Fitting a nanobody to a partly greasy, partly charged surface

A binder at this site must cover exposed hydrophobic side chains while accommodating the acidic and basic groups among them, which are costly to strip of water. The target is a DUF4170 domain-containing protein from Acetobacteraceae, and the binder is a 117-residue nanobody. All structures and effects described here come from computation, not from experiment.

The target sequence is MNDPLASREIWVVWGGIFRDTSFTDLEAGTEELHGPFHSLADAEKVWLERMRRMVDIASHRLFVLRAVPAAGNTP

The starting nanobody is EVQLVESGGGLVQPGGSLRLSCAASGGTLSNSFVGWFRQAPGKEREFVAAISMRFGITAYADSVKGRFTISADNSKNTAYLQMNSLKPEDTAVYYCAKLDFDSDPDWGQGTLVTVSS

In silico complex, binder last:
């Protein structure tokens, strides 16, 4: 028996153009979110497609994030 | 600190082929993407192809699909770009880059490809 939460990976790709290279504050209107994806490989594919256009923008960053259930939030 | 060394550039006639290599030292490529970019004189640098060293996922610019093939050999810490059916429009300095989720790209020095009669 598979654990349903363990068998359903959820990944997102999130980021945009930040105000500086500390990557703490996004420039308004530049945020992007992609997903959900159900494997790291699918998320990497989208990351690459976006990143290939933005490699020359030093303040651009996309994060590949795996979602986990919030603490105390039982289905 | 990773260092990337491109090789394989040169002069080739239209319709010809070249194989570029991007070898890394001082770090591993195995958890990264390797991308090839090119810059012709007076033009902006443009994406050519990339490969996920982890999964083998590839992406290509529309202008090279069907003519160029990116590949990798993790045991040699190296990525390759096989360029077939070369056209004068492919003339450029070709750069490889190590691409990672949470850092700036690491760039190689570039290798010149000239496609001319």
């Amino acid at each position: 028996m598979n654990d349903p939460l363990a068998s359903r990976e959820i990944w997102v790709v999130w980021g945009g153009i930040f105000r500086d290279t500390s990557f703490t504050d996004l420039e308004a209107g530049t945020e992007e979110l992609h997903g959900p994806f159900h494997s790291l490989a699918d998320a990497e594919k989208v990351w690459l497609e976006r990143m290939r256009r933005m490699v020359d923008i030093a303040s651009h960053r996309l994060f590949v994030l795996r979602a986990v259930p919030a603490a105390g939030n039982t289905p | 600190e990773v260092q990337l060394v491109e090789s394989g550039g040169g002069l080739v006639q239209p319709g010809g082929s070249l194989r570029l290599s991007c070898a890394a030292s001082g770090g591993t490529l195995s958890n990264s993407f390797v991308g090839w970019f090119r810059q012709a004189p007076g033009k902006e640098r443009e994406f050519v192809a990339a490969i996920s060293m982890r999964f083998g996922i590839t992406a290509y610019a529309d202008s090279v699909k069907g003519r160029f093939t990116i590949s990798a050999d993790n045991s040699k810490n190296t990525a390759y770009l096989q360029m077939n059916s070369l056209k004068p429009e492919d003339t450029a300095v070709y750069y490889c880059a190590k691409l990672d989720f949470d850092s700036d790209p690491d760039w190689g020095q570039g290798t010149l490809v000239t496609v001319s009669s």

Numbering is sequential along each chain, without antibody conventions. The nanobody's CDR1 and CDR2 face a target helix bearing E44, W47 and L48. CDR3 reaches from that helix to the strand carrying target R61 and V64, while the framework meets a loop at target V55 and D56. Every substitution is in the binder, and each variant is built on the current lead, initially the starting design.

The first variant combines A50S in CDR2 with F101W in CDR3. Basically, the pair leaves predicted binding where it was. Serine touches target L48 as alanine does, and the larger tryptophan adds target L40 to the contacts with E44, W47 and V64. However, binder S52 loses its hydrogen bond to target E44, and binder I57 loses target A41 and K45. Gains and losses may cancel, and neither substitution is kept.

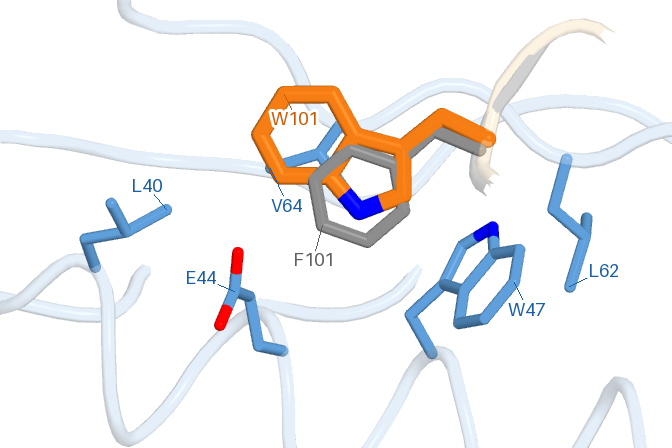
F101W is shown with the old side chain in gray, the new one in orange, and target L40, E44, W47, L62 and V64 in blue. Dashes in these pictures mark polar contacts in a single prediction; the text counts only contacts that most of the models share.

Next comes I57F in CDR2, and predicted affinity for the target increases. Isoleucine lies against target A41 and K45, whereas phenylalanine lies against E44 and K45. A flat ring plausibly covers the carbon stems of these charged residues better. The variant becomes the current lead, although binder S52 loses its bond to target E44 and binder A59 slips off target L48.

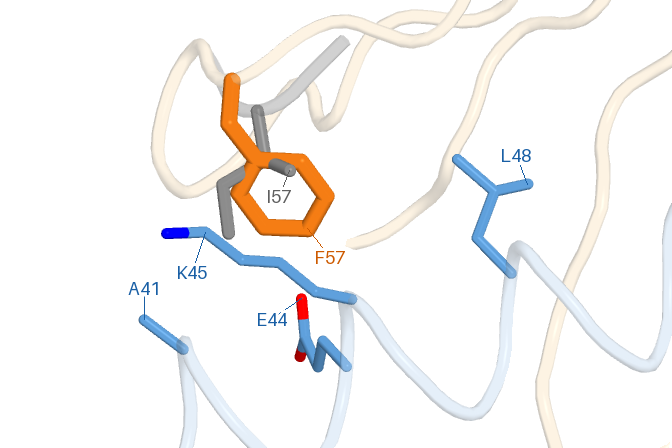
I57F is shown with target A41, E44, K45 and L48.

Modelled binding by the CDR3 variant D104Q surpasses that of the current lead. Aspartate forms a salt bridge with target R61, while glutamine rests against target A58 and hydrogen bonds to its backbone. An exposed salt bridge can be worth little once desolvation is paid for, which may explain why a neutral side chain does better. D104Q is carried forward.

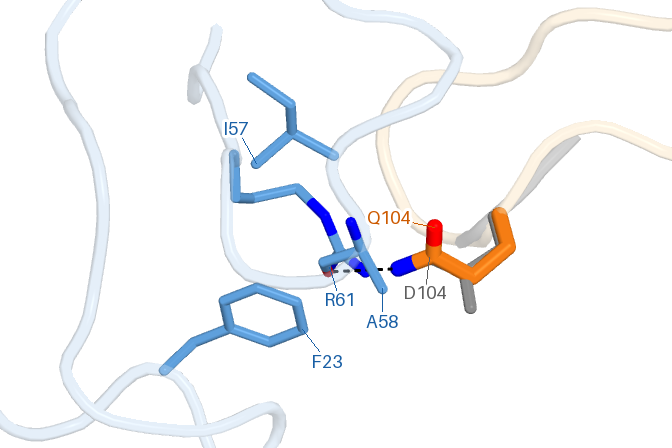
D104Q is shown with target F23, I57, A58 and R61.

A50W and F57D, both in CDR2, together push predicted binding sharply downward. The complex can no longer be modelled reliably, so the new contacts are unknown. Tryptophan may be too bulky where alanine meets target L48, and aspartate replaces a ring with a negative charge beside target E44. Either could be responsible, and both are dropped.

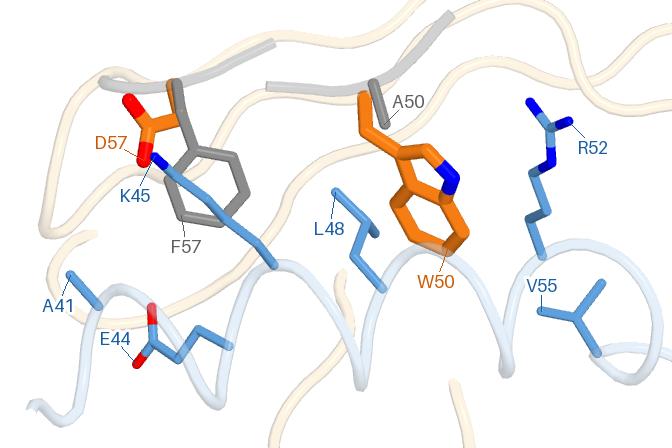
F57D and A50W are shown with target A41, E44, K45, L48, R52 and V55.

With F57L and F101Y, computed affinity decreases greatly. Leucine touches only target A41, giving up E44 and K45. Tyrosine retains the contacts with target E44, W47 and V64 and adds a hydrogen bond to E44, while binder D102 gains a backbone hydrogen bond to target R61. Extra hydrogen bonds evidently do not guarantee a better prediction, and the pair is discarded.

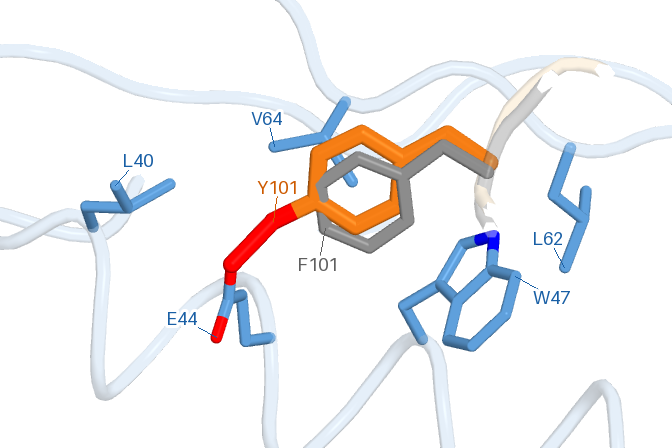
F101Y is shown with target L40, E44, W47, L62 and V64.

Predicted binding by the CDR3 variant P105D trails far behind that of the current lead. Proline sits against target V55, but with aspartate no dependable arrangement of the complex emerges. The substitution probably both loosens the loop and puts a charge against a hydrophobic side chain. Proline stays.

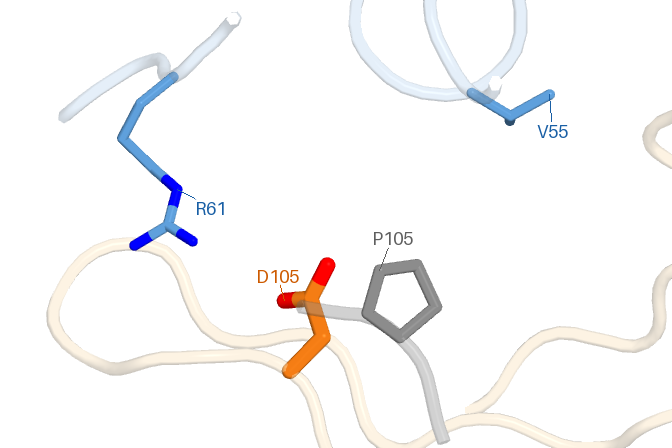
P105D is shown with target V55 and R61.

On its own, F57L moves predicted binding downward. Leucine again contacts target A41 instead of E44 and K45, much as isoleucine misses E44, supporting the inference that this position prefers a ring. The loss is smaller than with F101Y alongside, so tyrosine appears to add a cost in that pairing. Phenylalanine remains in the current lead.

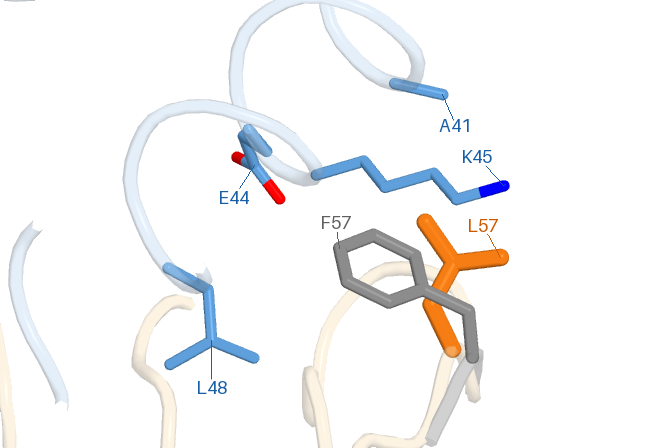
F57L is shown with target A41, E44, K45 and L48.

The D100Q variant, altered in CDR3, has increased affinity in the model. Both aspartate and glutamine only graze target W47, so the contacts do not explain the gain. Removing a charge near the interface, or altering the loop's preferred shape, might contribute. D100Q joins the current lead.

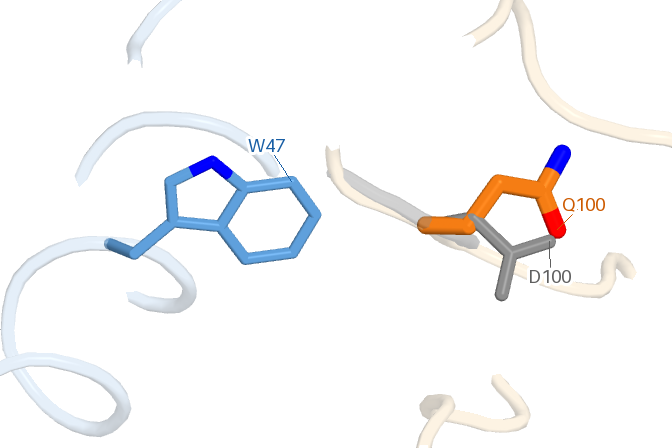
D100Q is shown with target W47.

Pairing A59L in CDR2 with D102G in CDR3 gives computed binding that surpasses the current lead's. Alanine hardly reaches target L48 and R52, whereas leucine settles against both. Aspartate only brushes target R61, whereas glycine makes a backbone-to-backbone hydrogen bond with target L62, perhaps because its flexibility lets the loop approach. Binder Q104 also gains contact with target R61, and binder P105 with target M51. The credit cannot be divided, and both substitutions are kept.

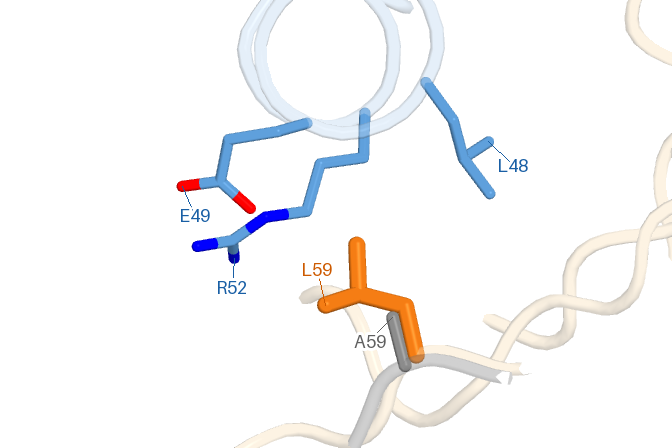
A59L is shown with target L48, E49 and R52.

Basically, F57W pushes predicted binding neither up nor down. Tryptophan covers target E44, K45 and L48, as phenylalanine now does, and adds a hydrogen bond to E44. Binder S52 regains its bond to that glutamate, and binder F101 reaches target L40. These additions bring no clear benefit, suggesting that either ring suffices, and the current lead stands.

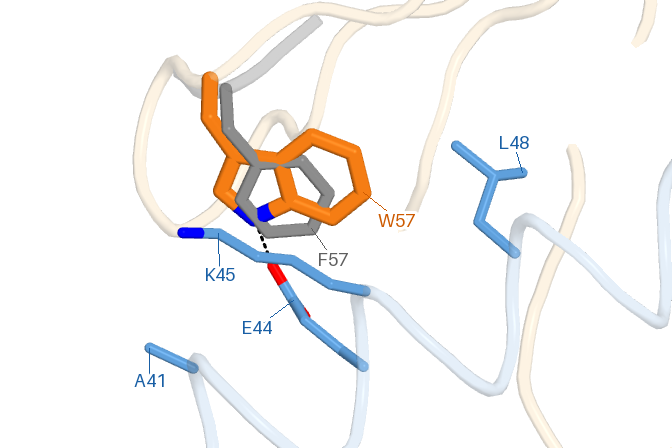
F57W is shown with target A41, E44, K45 and L48.

With F101W and S103T in CDR3, modelled affinity is maintained. Tryptophan keeps the contacts of phenylalanine, extends to target L40 and hydrogen bonds to target E44. Threonine, like serine, only skims target M51 and R61. There seems to be room for the larger ring but little reward, so neither substitution is adopted.

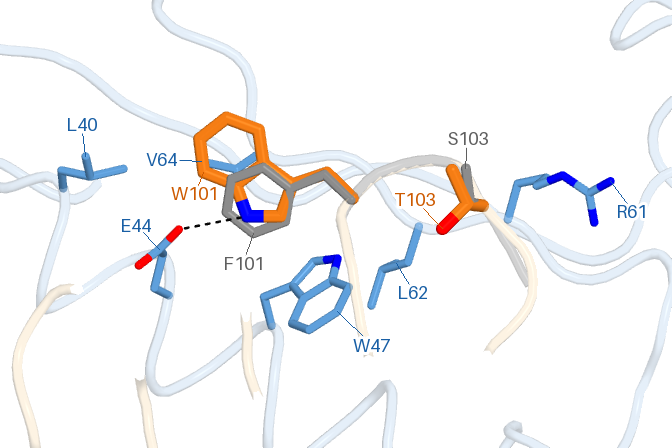
F101W and S103T are shown with target L40, E44, W47, R61, L62 and V64.

Predicted binding by the F101P variant resembles that of the current lead. Proline holds on to target W47 and V64 but loses E44, as does binder F55. Nonpolar contact with W47 and V64 may be most of what this position needs to supply, or a stiffer loop may offset the loss. Phenylalanine is retained.

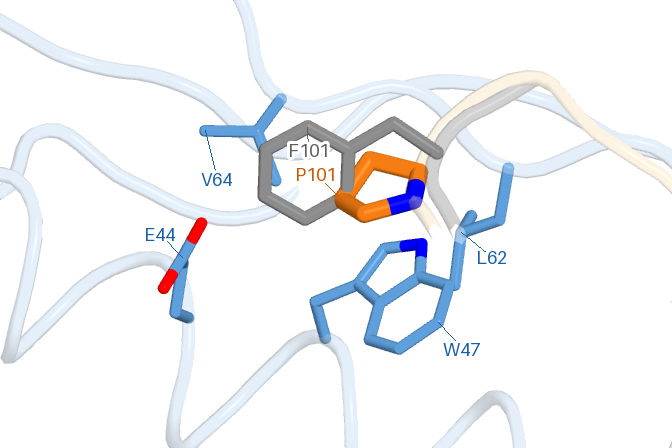
F101P is shown with target E44, W47, L62 and V64.

Combining V34A in CDR1 with F57W pushes computed binding upward. Tryptophan again covers target E44, K45 and L48, and both it and binder S52 hydrogen bond to E44. Binder F101 gains target L40 while binder R54 loses it. Since F57W alone is neutral, the gain points to V34A, at least alongside tryptophan. Neither valine nor alanine makes lasting contact with the target, so any effect is presumably indirect, perhaps through loop positioning. Both substitutions enter the current lead.

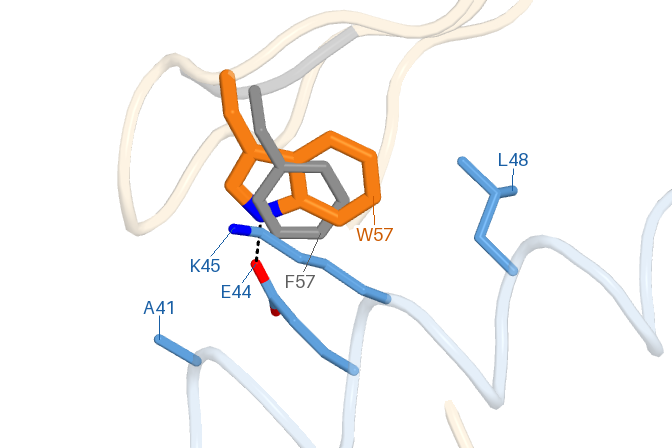
F57W is shown with target A41, E44, K45 and L48.

The Q104F variant's expected affinity is essentially unchanged. Glutamine by now touches target A58 and R61 and hydrogen bonds to R61, while phenylalanine lies along target D56, I57 and A58. Two quite different neutral residues thus serve about equally, consistent with the earlier gain coming from removal of the aspartate. Glutamine stays.

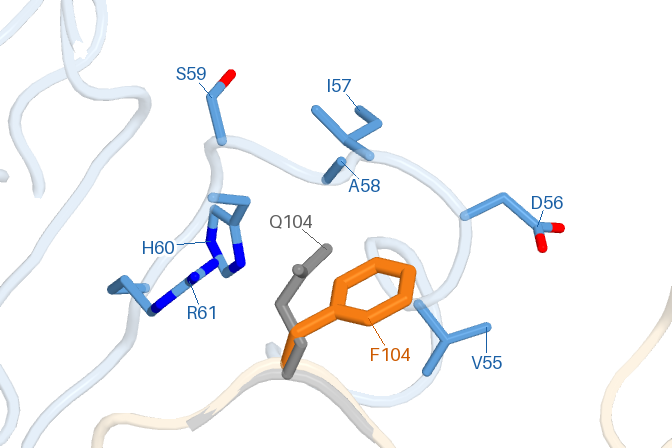
Q104F is shown with target V55, D56, I57, A58, S59, H60 and R61.

Modelled binding by the CDR2 variant F55K trails that of the current lead. Phenylalanine covers target L40, A41 and E44, but lysine finds no stable partner, despite the nearby glutamate. Target E44 also loses its hydrogen bonds from binder S52 and W57 and its salt bridge with binder R54. The ring probably holds these polar groups in place, and it is retained.

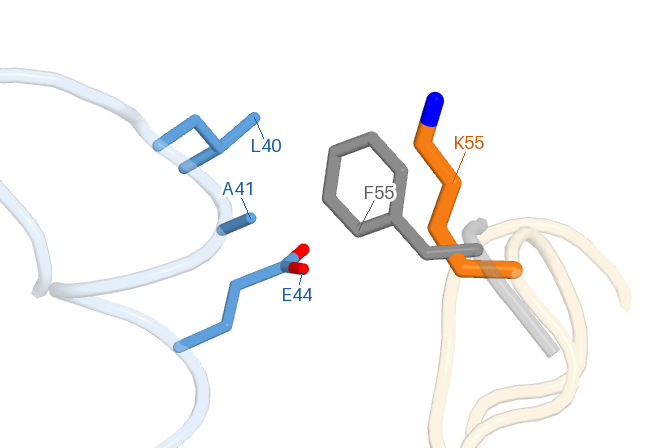
F55K is shown with target L40, A41 and E44.

S52P in CDR2 with L99F in CDR3 drives predicted binding steeply downward. No trustworthy model of the complex results. Proline cannot supply serine's hydrogen bond to target E44 and may distort the loop, while phenylalanine may crowd target W47, against which leucine rests. The causes cannot be separated, and both substitutions are rejected.

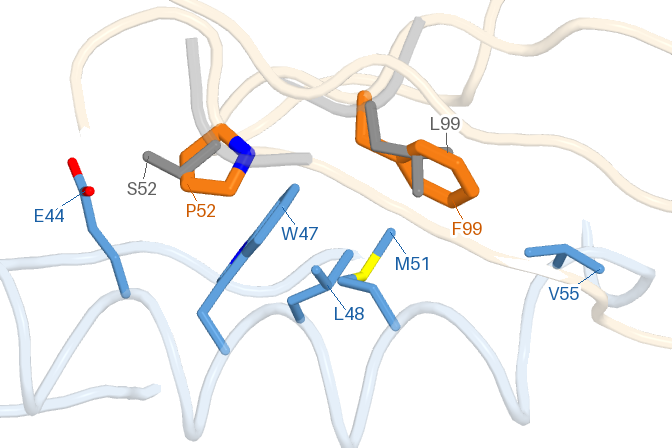
L99F and S52P are shown with target E44, W47, L48, M51 and V55.

The best design overall carries V34A, I57W, A59L, D100Q, D102G and D104Q. Its predicted binding is far better than that of the start, and its interface is modelled with confidence.

Its sequence is EVQLVESGGGLVQPGGSLRLSCAASGGTLSNSFAGWFRQAPGKEREFVAAISMRFGWTLYADSVKGRFTISADNSKNTAYLQMNSLKPEDTAVYYCAKLQFGSQPDWGQGTLVTVSS

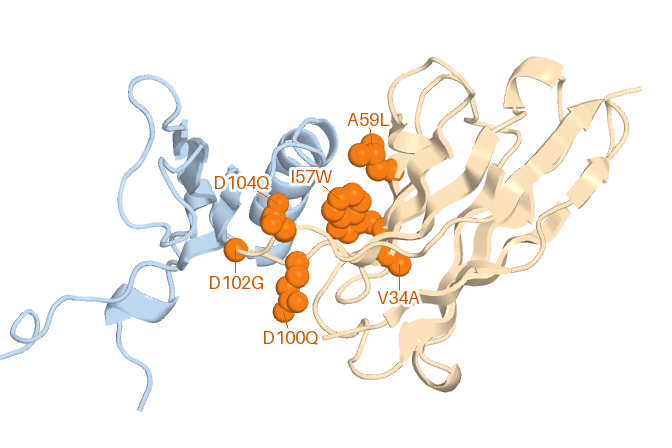
The whole final complex is shown with the target in pale blue, the binder in pale orange, and side chains that differ from the start as orange spheres.

Along the target helix, the predictions favor broad nonpolar cover, with a phenylalanine at binder 55 over L40 and A41 and an aromatic ring at binder 57 over E44, K45 and L48. Binder S52, R54 and W57 give target E44 polar partners. Binder F33, L99 and F101 surround target W47, with position 101 tolerating proline and apparently tryptophan. Leucine at binder 59 and glycine at 102 are favored as a pair, one meeting target L48 and R52 and the other the backbone of target L62. Near target V55, the predictions favor proline at binder 105. The framework's F37, F47, W107 and R45, the last paired with target D56, also contribute contacts but remain untested.

The predictions also favor neutral residues over aspartate at binder 100 and 104, and alanine at 34 alongside W57. They argue against aspartate at 105, lysine at 55 and leucine at 57, especially with tyrosine at 101, and against the pairs A50W with F57D and S52P with L99F. On this surface, they generally reward close nonpolar fit more than added charge or extra side-chain hydrogen bonds.